# A nanobody on the helix and strand of a heavy-metal-associated domain

The surface this nanobody covers is a helix lying beside the exposed edge of a β-strand, with polar and charged side chains surrounding small hydrophobic patches. It belongs to a heavy-metal-associated domain-containing protein from Pseudomonadota. All structures and binding effects described here are computed predictions, not laboratory measurements.

Target sequence: MKSIDLRVEGMTCASCVRHVNSALASVAGVDEVSIDLATGRVRVSGDADAQALVAALQDAGYPARREASAPEASKARGCGGGSCCCH

Starting nanobody: QVQLQESGGGLVQPGGSLRLSCAASGSSDHDTTMGWYRQTPGNQRELVATIDSDGTPDYADSLKGRFTISRENAENTVYLQMNSLKPEDTAIYYCKYVPYESPYYFRIYWGQGTQVTVSS

Numbering runs sequentially along each chain, with no antibody scheme. The target's helix presents Ala14, Val17, Arg18, Asn21, Ser22 and Ala25, Val30 lies in a loop, and the strand runs from Asp31 to Ile35, with Leu37 just beyond.

The binder's CDR3 lies along that strand, where Tyr104, Phe106 and Ile108 make backbone hydrogen bonds with the target's Ile35, Val33 and Asp31. From CDR1, the binder's own Asp31 forms a salt bridge with the target's Arg18. Each variant is compared with its parent sequence, the leading design at that point, and all mutations are in the binder.

## CDR3 along the strand edge

With Asp31Gln + Tyr104Val + Phe106Leu, predicted binding drops. In the parent, binder Asp31 pairs with the target's Arg18, Tyr104 covers Val17 and Leu37, and Phe106 rests against Asn21, Ala25 and Val33. Losing a charge and two rings could weaken any of these contacts, but the variant has no reliable modelled position to show which.

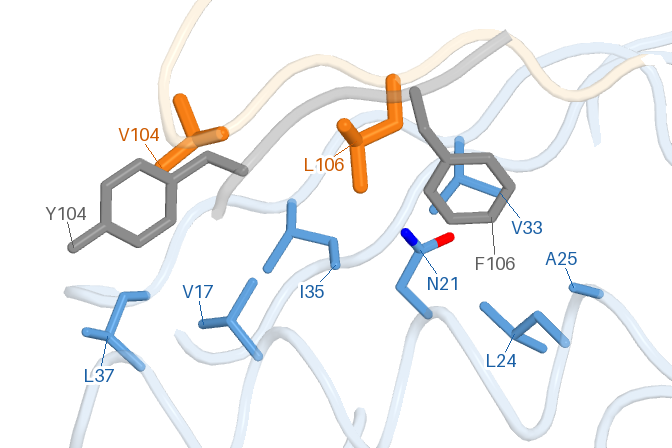
Phe106Leu and Tyr104Val near Val17, Asn21, Ala25, Val33 and Leu37, with old side chains gray, new ones orange and target residues blue. Throughout, dashed lines are the polar contacts of just the one model drawn; the discussion ignores those that don't recur across predictions.

Versus the parent sequence, Phe106Tyr + Ile108Leu is predicted to bind far worse. Tyrosine adds a hydroxyl to the ring between helix and strand, while leucine moves the branch point of a side chain touching the target's Val30 and Asp31. The complex becomes uncertain, perhaps because these sites are sensitive to shape.

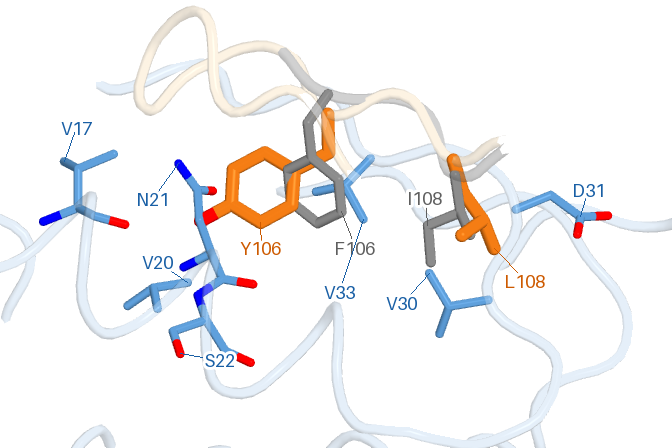
Phe106Tyr and Ile108Leu, overlaid on the parent's pose, near the target's Asn21, Val30, Asp31 and Val33.

Tyr100His + Ser102Tyr + Tyr105Lys + Phe106Leu likely makes a much poorer binder. The parent's Tyr100 leans on the target's Asn21, Ser102 grazes it, and Tyr105 lies across Glu32 and Ser34, hydrogen-bonding to the glutamate. Lysine could pair with that acid but lacks a flat ring. No dependable complex emerges to separate the effects.

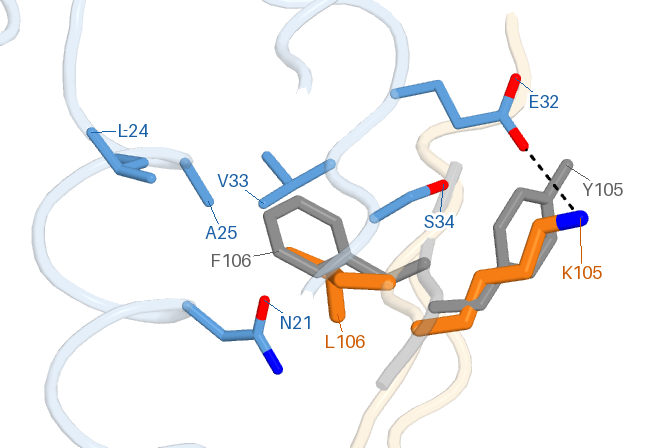
Phe106Leu and Tyr105Lys beside the target's Asn21, Ala25, Glu32, Val33 and Ser34.

The Tyr100Val + Ser102Pro + Tyr105Lys + Arg107Lys variant is predicted to reduce affinity. Lysines replace both Tyr105 and Arg107, which touch the target's Glu32, while the other mutations alter residues beside Asn21. The binder's placement is unresolved, so extra positive charge near Glu32 does not appear sufficient in this combination.

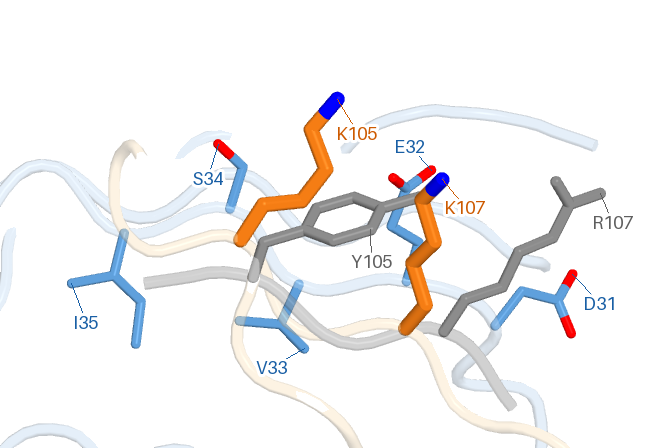
Tyr105Lys and Arg107Lys along the target's strand from Asp31 to Ile35.

Computationally, the binder carrying Tyr104Phe + Phe106Val + Arg107Glu compares very unfavorably with its parent. Position 104 loses its hydroxyl, 106 loses its ring, and 107 becomes acidic beside the target's Glu32. Charge repulsion is a plausible contributor, though there is no trustworthy structure to confirm it.

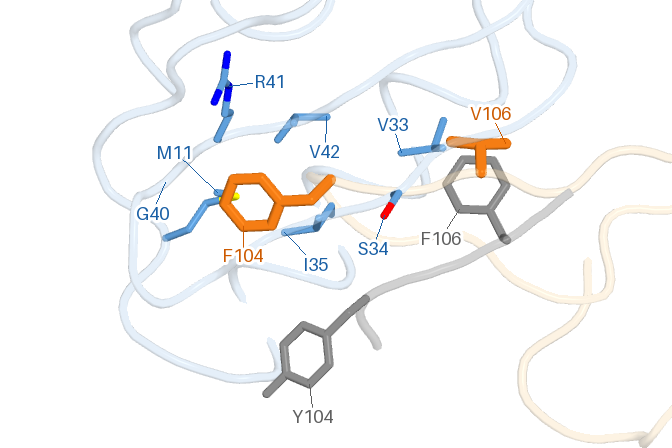
Tyr104Phe and Phe106Val, superimposed on the parent's pose, with target residues including Val33, Ser34 and Ile35.

## Around Asn21 and Arg18

Under Tyr100Ser + Tyr105Asp, predicted affinity falls sharply. Short polar groups replace the ring against the target's Asn21 and the ring across Glu32 and Ser34. The model cannot place this binder with confidence. Lost contact surface may matter, as may another acid beside Glu32.

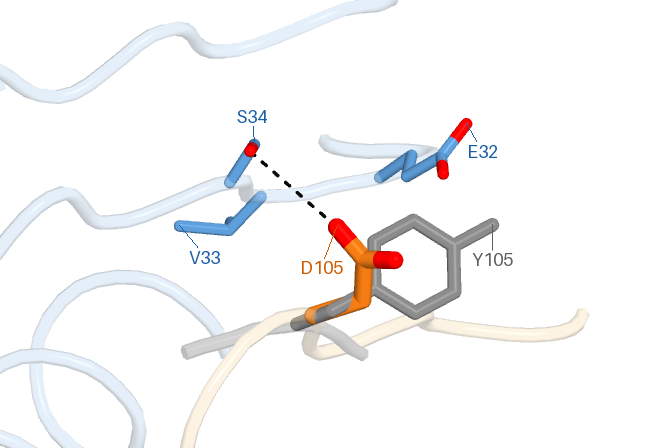
Tyr105Asp beside the target's Glu32, Val33 and Ser34.

With Asp31Glu + Tyr100Gln + Tyr104Trp + Arg107His, modelled binding declines. Glutamate keeps the charge facing the target's Arg18 but lengthens its reach, and tryptophan enlarges the ring over Val17 and Leu37. Glutamine removes the ring at Asn21, while histidine puts a shorter, mostly neutral group by Glu32. The arrangement is too uncertain to single out a cause.

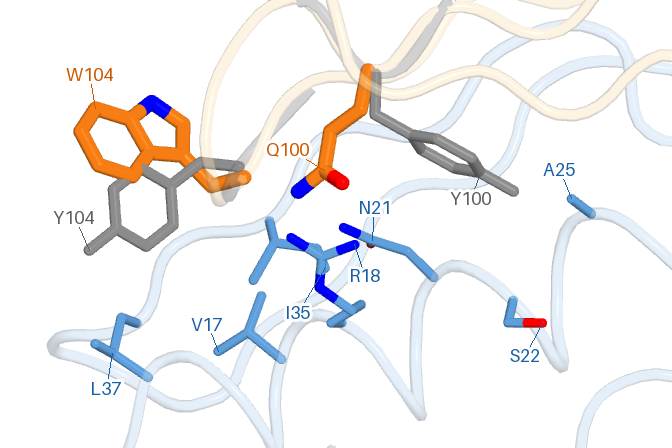
Tyr104Trp and Tyr100Gln, laid onto the parent's pose, near the target's Val17, Arg18, Asn21 and Leu37.

Against the parent, Tyr100Val + Pro103Val + Phe106Tyr is expected to bind worse. All these positions meet the target's Asn21, Pro103 through a backbone hydrogen bond. Valine could make that bond too, but lacks the proline ring that may hold the loop in shape. No well-defined complex results.

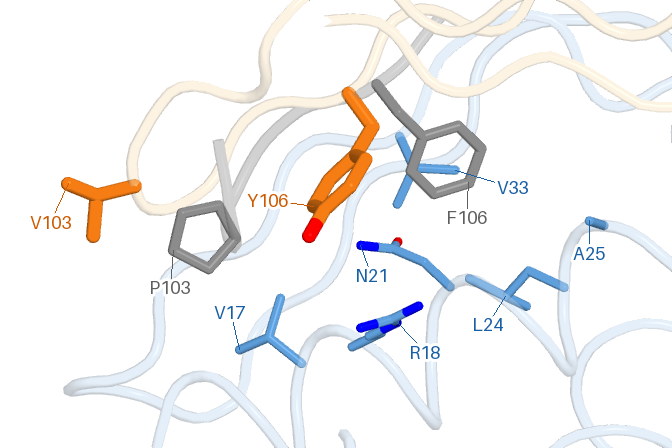
Phe106Tyr and Pro103Val near the target's Val17, Arg18, Asn21, Ala25 and Val33.

Asp31Val + Pro103Arg is likely a poorer binder than the parent. Valine cannot form the salt bridge with the target's Arg18, and arginine replaces a rigid loop residue with a flexible positive one near the same helix. Either could explain the result, and the binding geometry remains unclear.

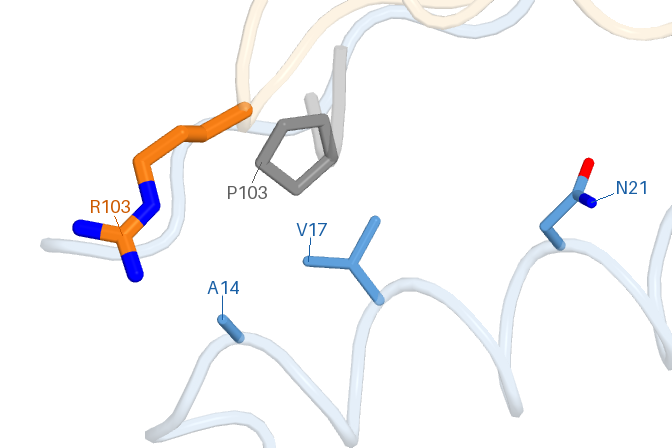
Pro103Arg near the target's Ala14, Val17 and Asn21.

## Between helix and strand

The Phe106Ile + Ile108Tyr variant lowers computed affinity. It trades the ring against the target's Asn21, Ala25 and Val33 for a branched side chain, and does the reverse beside Val30 and Asp31. With no convincing placement, it suggests only that these hydrophobic shapes are not interchangeable.

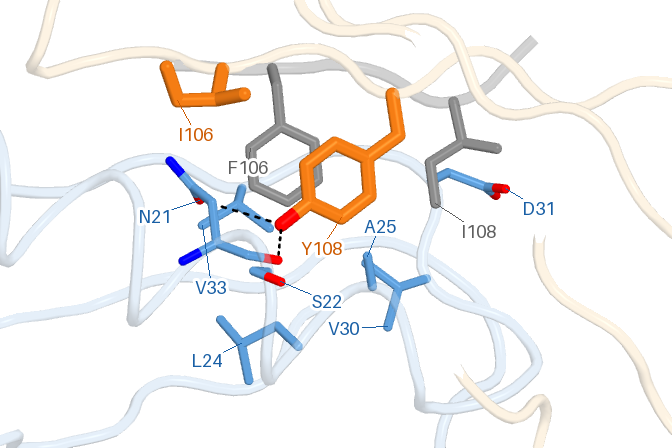
Ile108Tyr and Phe106Ile near the target's Asn21, Ala25, Val30, Asp31 and Val33.

Computationally, the binder carrying Thr33Ile + Pro99Ala + Tyr100Phe + Phe106Ser compares favorably with its parent, and becomes the new parent sequence. Ser106 gives up the ring's contacts and hydrogen-bonds to the target's Asn21, keeping the backbone bond to Val33. Phe100 spreads across Arg18, Asn21 and Ser22, where tyrosine met only Asn21. Ile33 now brushes Arg18 and Ser22, while Ala99 stays clear, as proline did.

Elsewhere, binder Val98 reaches Ala25 and Pro103 reaches Ala14 and Arg18, although Arg107 loses its contact with Glu32. A small residue at 106 may let the loop settle closer to the helix, but the gain belongs to the mutations as a group.

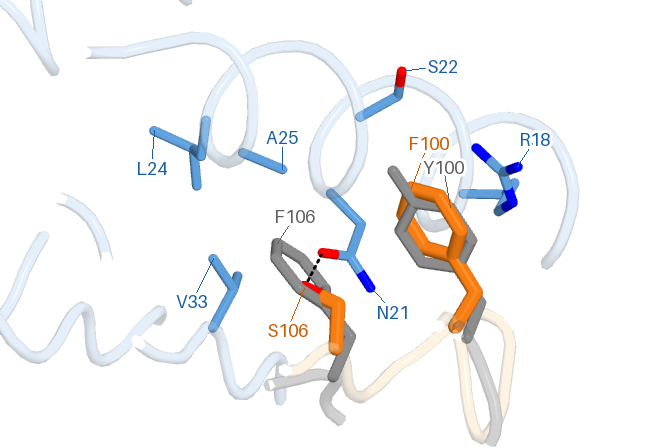
Phe106Ser and Tyr100Phe beside the target's Arg18, Asn21, Ser22, Ala25 and Val33.

Under Ser106Asn + Ile108Leu, predicted affinity goes down steeply. Asparagine is polar but longer than the serine bonded to the target's Asn21, and leucine reshapes the contact with Ala25, Val30 and Asp31. The complex is again poorly defined. Ile108Leu has now appeared in two large losses, though never alone.

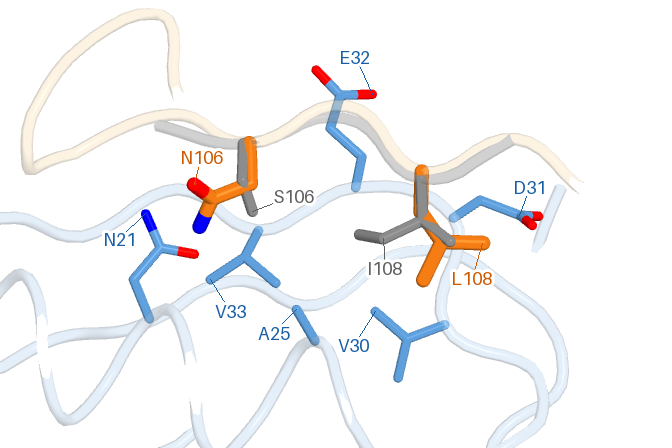
Ile108Leu and Ser106Asn, overlaid on the parent's pose, near the target's Asn21, Ala25, Val30, Asp31 and Val33.

## The loops around the contact surface

With Glu101Pro + Ser102Thr, binding rises in the model, and both mutations are carried forward. Position 101 has no lasting target contact before or after, and Thr102 skims the target's Asn21 as serine did. The new interaction is a hydrogen bond from the backbone of binder Tyr105 to Asn21. Proline and threonine restrict the backbone, so they may favor a loop shape that allows it.

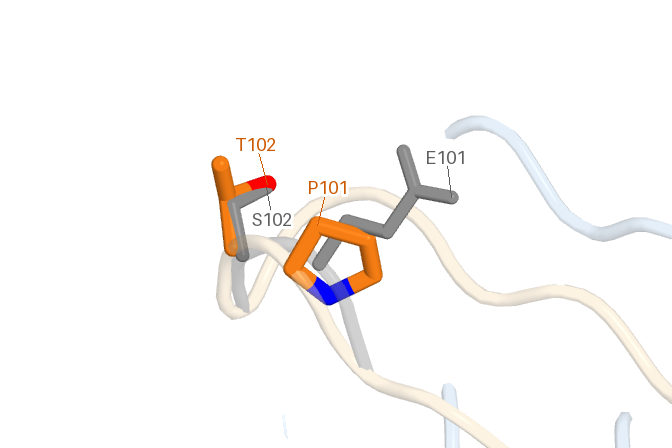
Ser102Thr and Glu101Pro, with no target residue near enough to draw.

Versus that parent, Ser28Thr + Asp29Pro + Thr32Asn is predicted to bind better, and takes its place. These CDR1 positions stay off the target in both designs, so contacts do not explain the gain. An effect on the loop carrying binder Asp31 is possible.

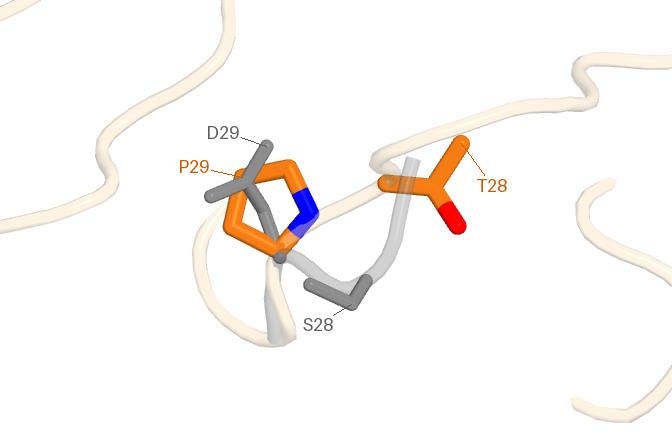
Ser28Thr and Asp29Pro, too far from the target for any of its residues to appear.

Thr28His + Pro29Ala + Ser106Phe likely gives a weaker binder. The CDR1 positions remain out of contact. The restored Phe106 touches the target's Asn21, Leu24, Ala25, Val30 and Val33, but serine's hydrogen bond to Asn21 is gone. Phe100 also loses Arg18 and Ser22, and Pro103 loses Arg18. The ring may fill its own site while holding the loop off the helix, although the CDR1 mutations could share responsibility.

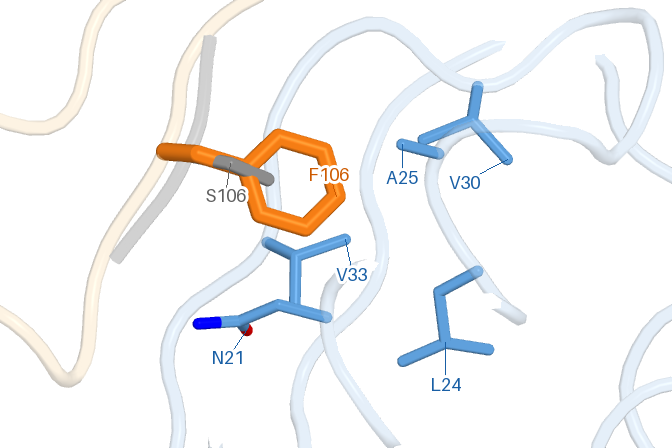
Ser106Phe among the target's Asn21, Leu24, Ala25, Val30 and Val33.

The Gly55Tyr + Thr56Arg variant is predicted to enhance affinity and becomes the parent sequence. It adds bulk and positive charge to CDR2, but neither the old nor the new residues engage the target consistently. The contacts leave this improvement unexplained.

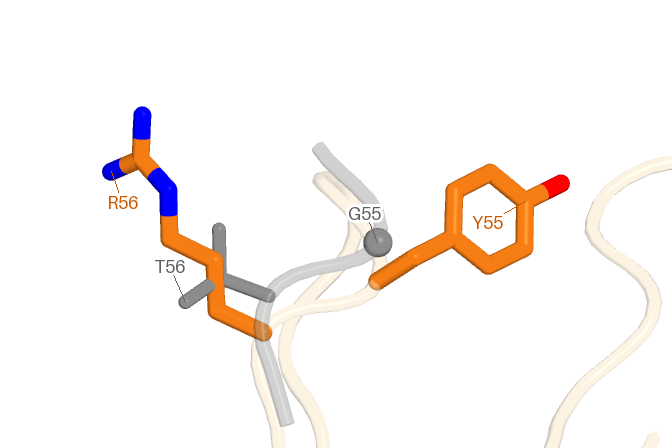
Gly55Tyr and Thr56Arg, with no target residue within drawing range.

## CDR3 from helix face to strand

Computationally, the binder carrying Phe100Trp + Ser106Tyr compares very poorly with its parent. Tryptophan enlarges the ring lying across the target's Arg18, Asn21 and Ser22, and tyrosine replaces the small hydrogen-bonding partner of Asn21. Crowding is a reasonable guess, but the model offers no reliable complex.

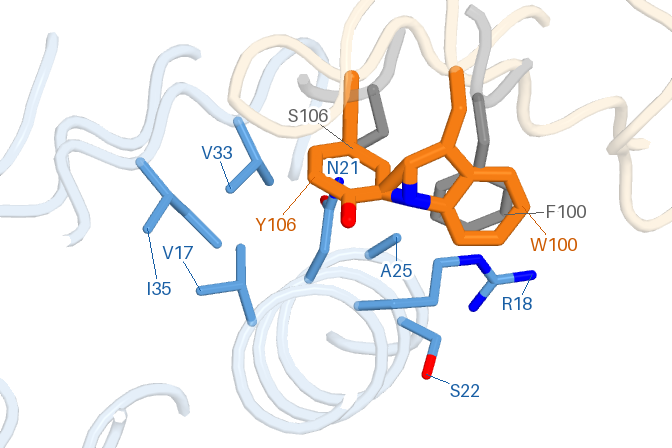
Phe100Trp and Ser106Tyr, superimposed on the parent's pose, near the target's Arg18, Asn21, Ser22, Ala25 and Val33.

Under Phe100Tyr + Ile108Val, predicted affinity holds about steady, and the parent is retained. Tyr100 covers the target's Arg18, Asn21 and Ser22 just as phenylalanine does, suggesting that the earlier spread across the helix did not depend on removing the hydroxyl. The shorter Val108 loses Ala25 but keeps Val30, Asp31 and the backbone bond.

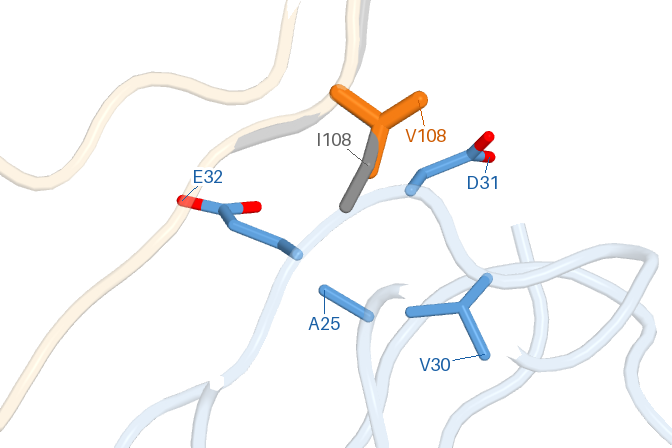
Ile108Val beside the target's Ala25, Val30, Asp31 and Glu32.

With Thr102Tyr + Arg107Lys, modelled binding drops substantially. In this parent, Arg107 forms a salt bridge with the target's Glu32; lysine touches the glutamate without making that bridge. Tyr102 loses threonine's light contact with Asn21, and Pro103 loses both its Arg18 contact and its backbone bond to Asn21. A new contact between Tyr104 and Ile35 apparently cannot offset these losses at helix and strand.

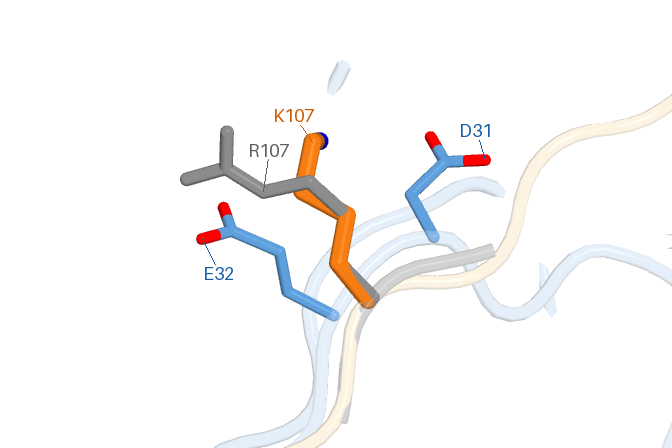
Arg107Lys beside the target's Asp31 and Glu32.

## The complex as a whole

The best design is the one completed by Gly55Tyr + Thr56Arg. It also carries Ser28Thr + Asp29Pro + Thr32Asn + Thr33Ile in CDR1 and Pro99Ala + Tyr100Phe + Glu101Pro + Ser102Thr + Phe106Ser in CDR3. It is predicted to bind far better than the starting nanobody, with a confidently modelled interface.

Final nanobody: QVQLQESGGGLVQPGGSLRLSCAASGSTPHDNIMGWYRQTPGNQRELVATIDSDYRPDYADSLKGRFTISRENAENTVYLQMNSLKPEDTAIYYCKYVAFPTPYYSRIYWGQGTQVTVSS

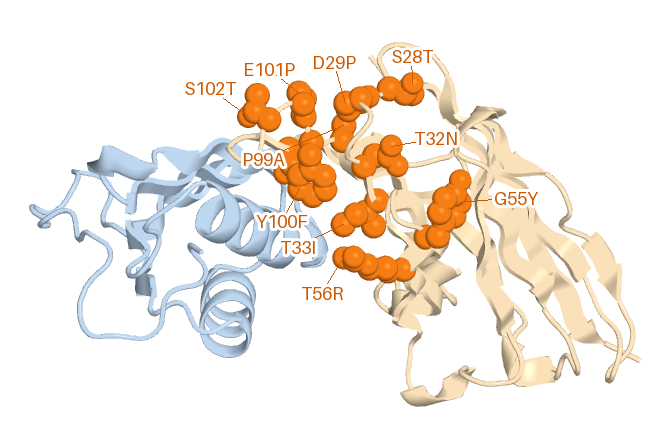
The final complex, with the target pale blue, the binder pale orange and side chains that differ from the start as orange spheres.

## What this target wants

The predictions favor a CDR3 that pairs with the target's strand while staying close to its helix. Binder positions 104, 106 and 108 supply the backbone bonds. Tyr104 covers the target's Val17 and Leu37, and a β-branched hydrophobic residue, isoleucine or valine, suits 108 beside Val30. The target's Glu32 is best met by Tyr105 and Arg107.

On the helix, the favored arrangement surrounds Asn21 with phenylalanine or tyrosine at binder position 100, a small serine at 106, and hydrogen bonds from the backbones of Pro103 and Tyr105. Binder Asp31 pairs with the target's Arg18, and Lys96 bonds to the backbone of Ala25. Positions with little or no contact in all three CDRs are also worth varying.

The predictions argue against acids facing Glu32, lysine in place of Tyr105 or Arg107, bulk at 102 or 106, leucine at 108, and replacing Pro103 or binder Asp31. Every variant changes several residues, so these preferences are inferences from combinations.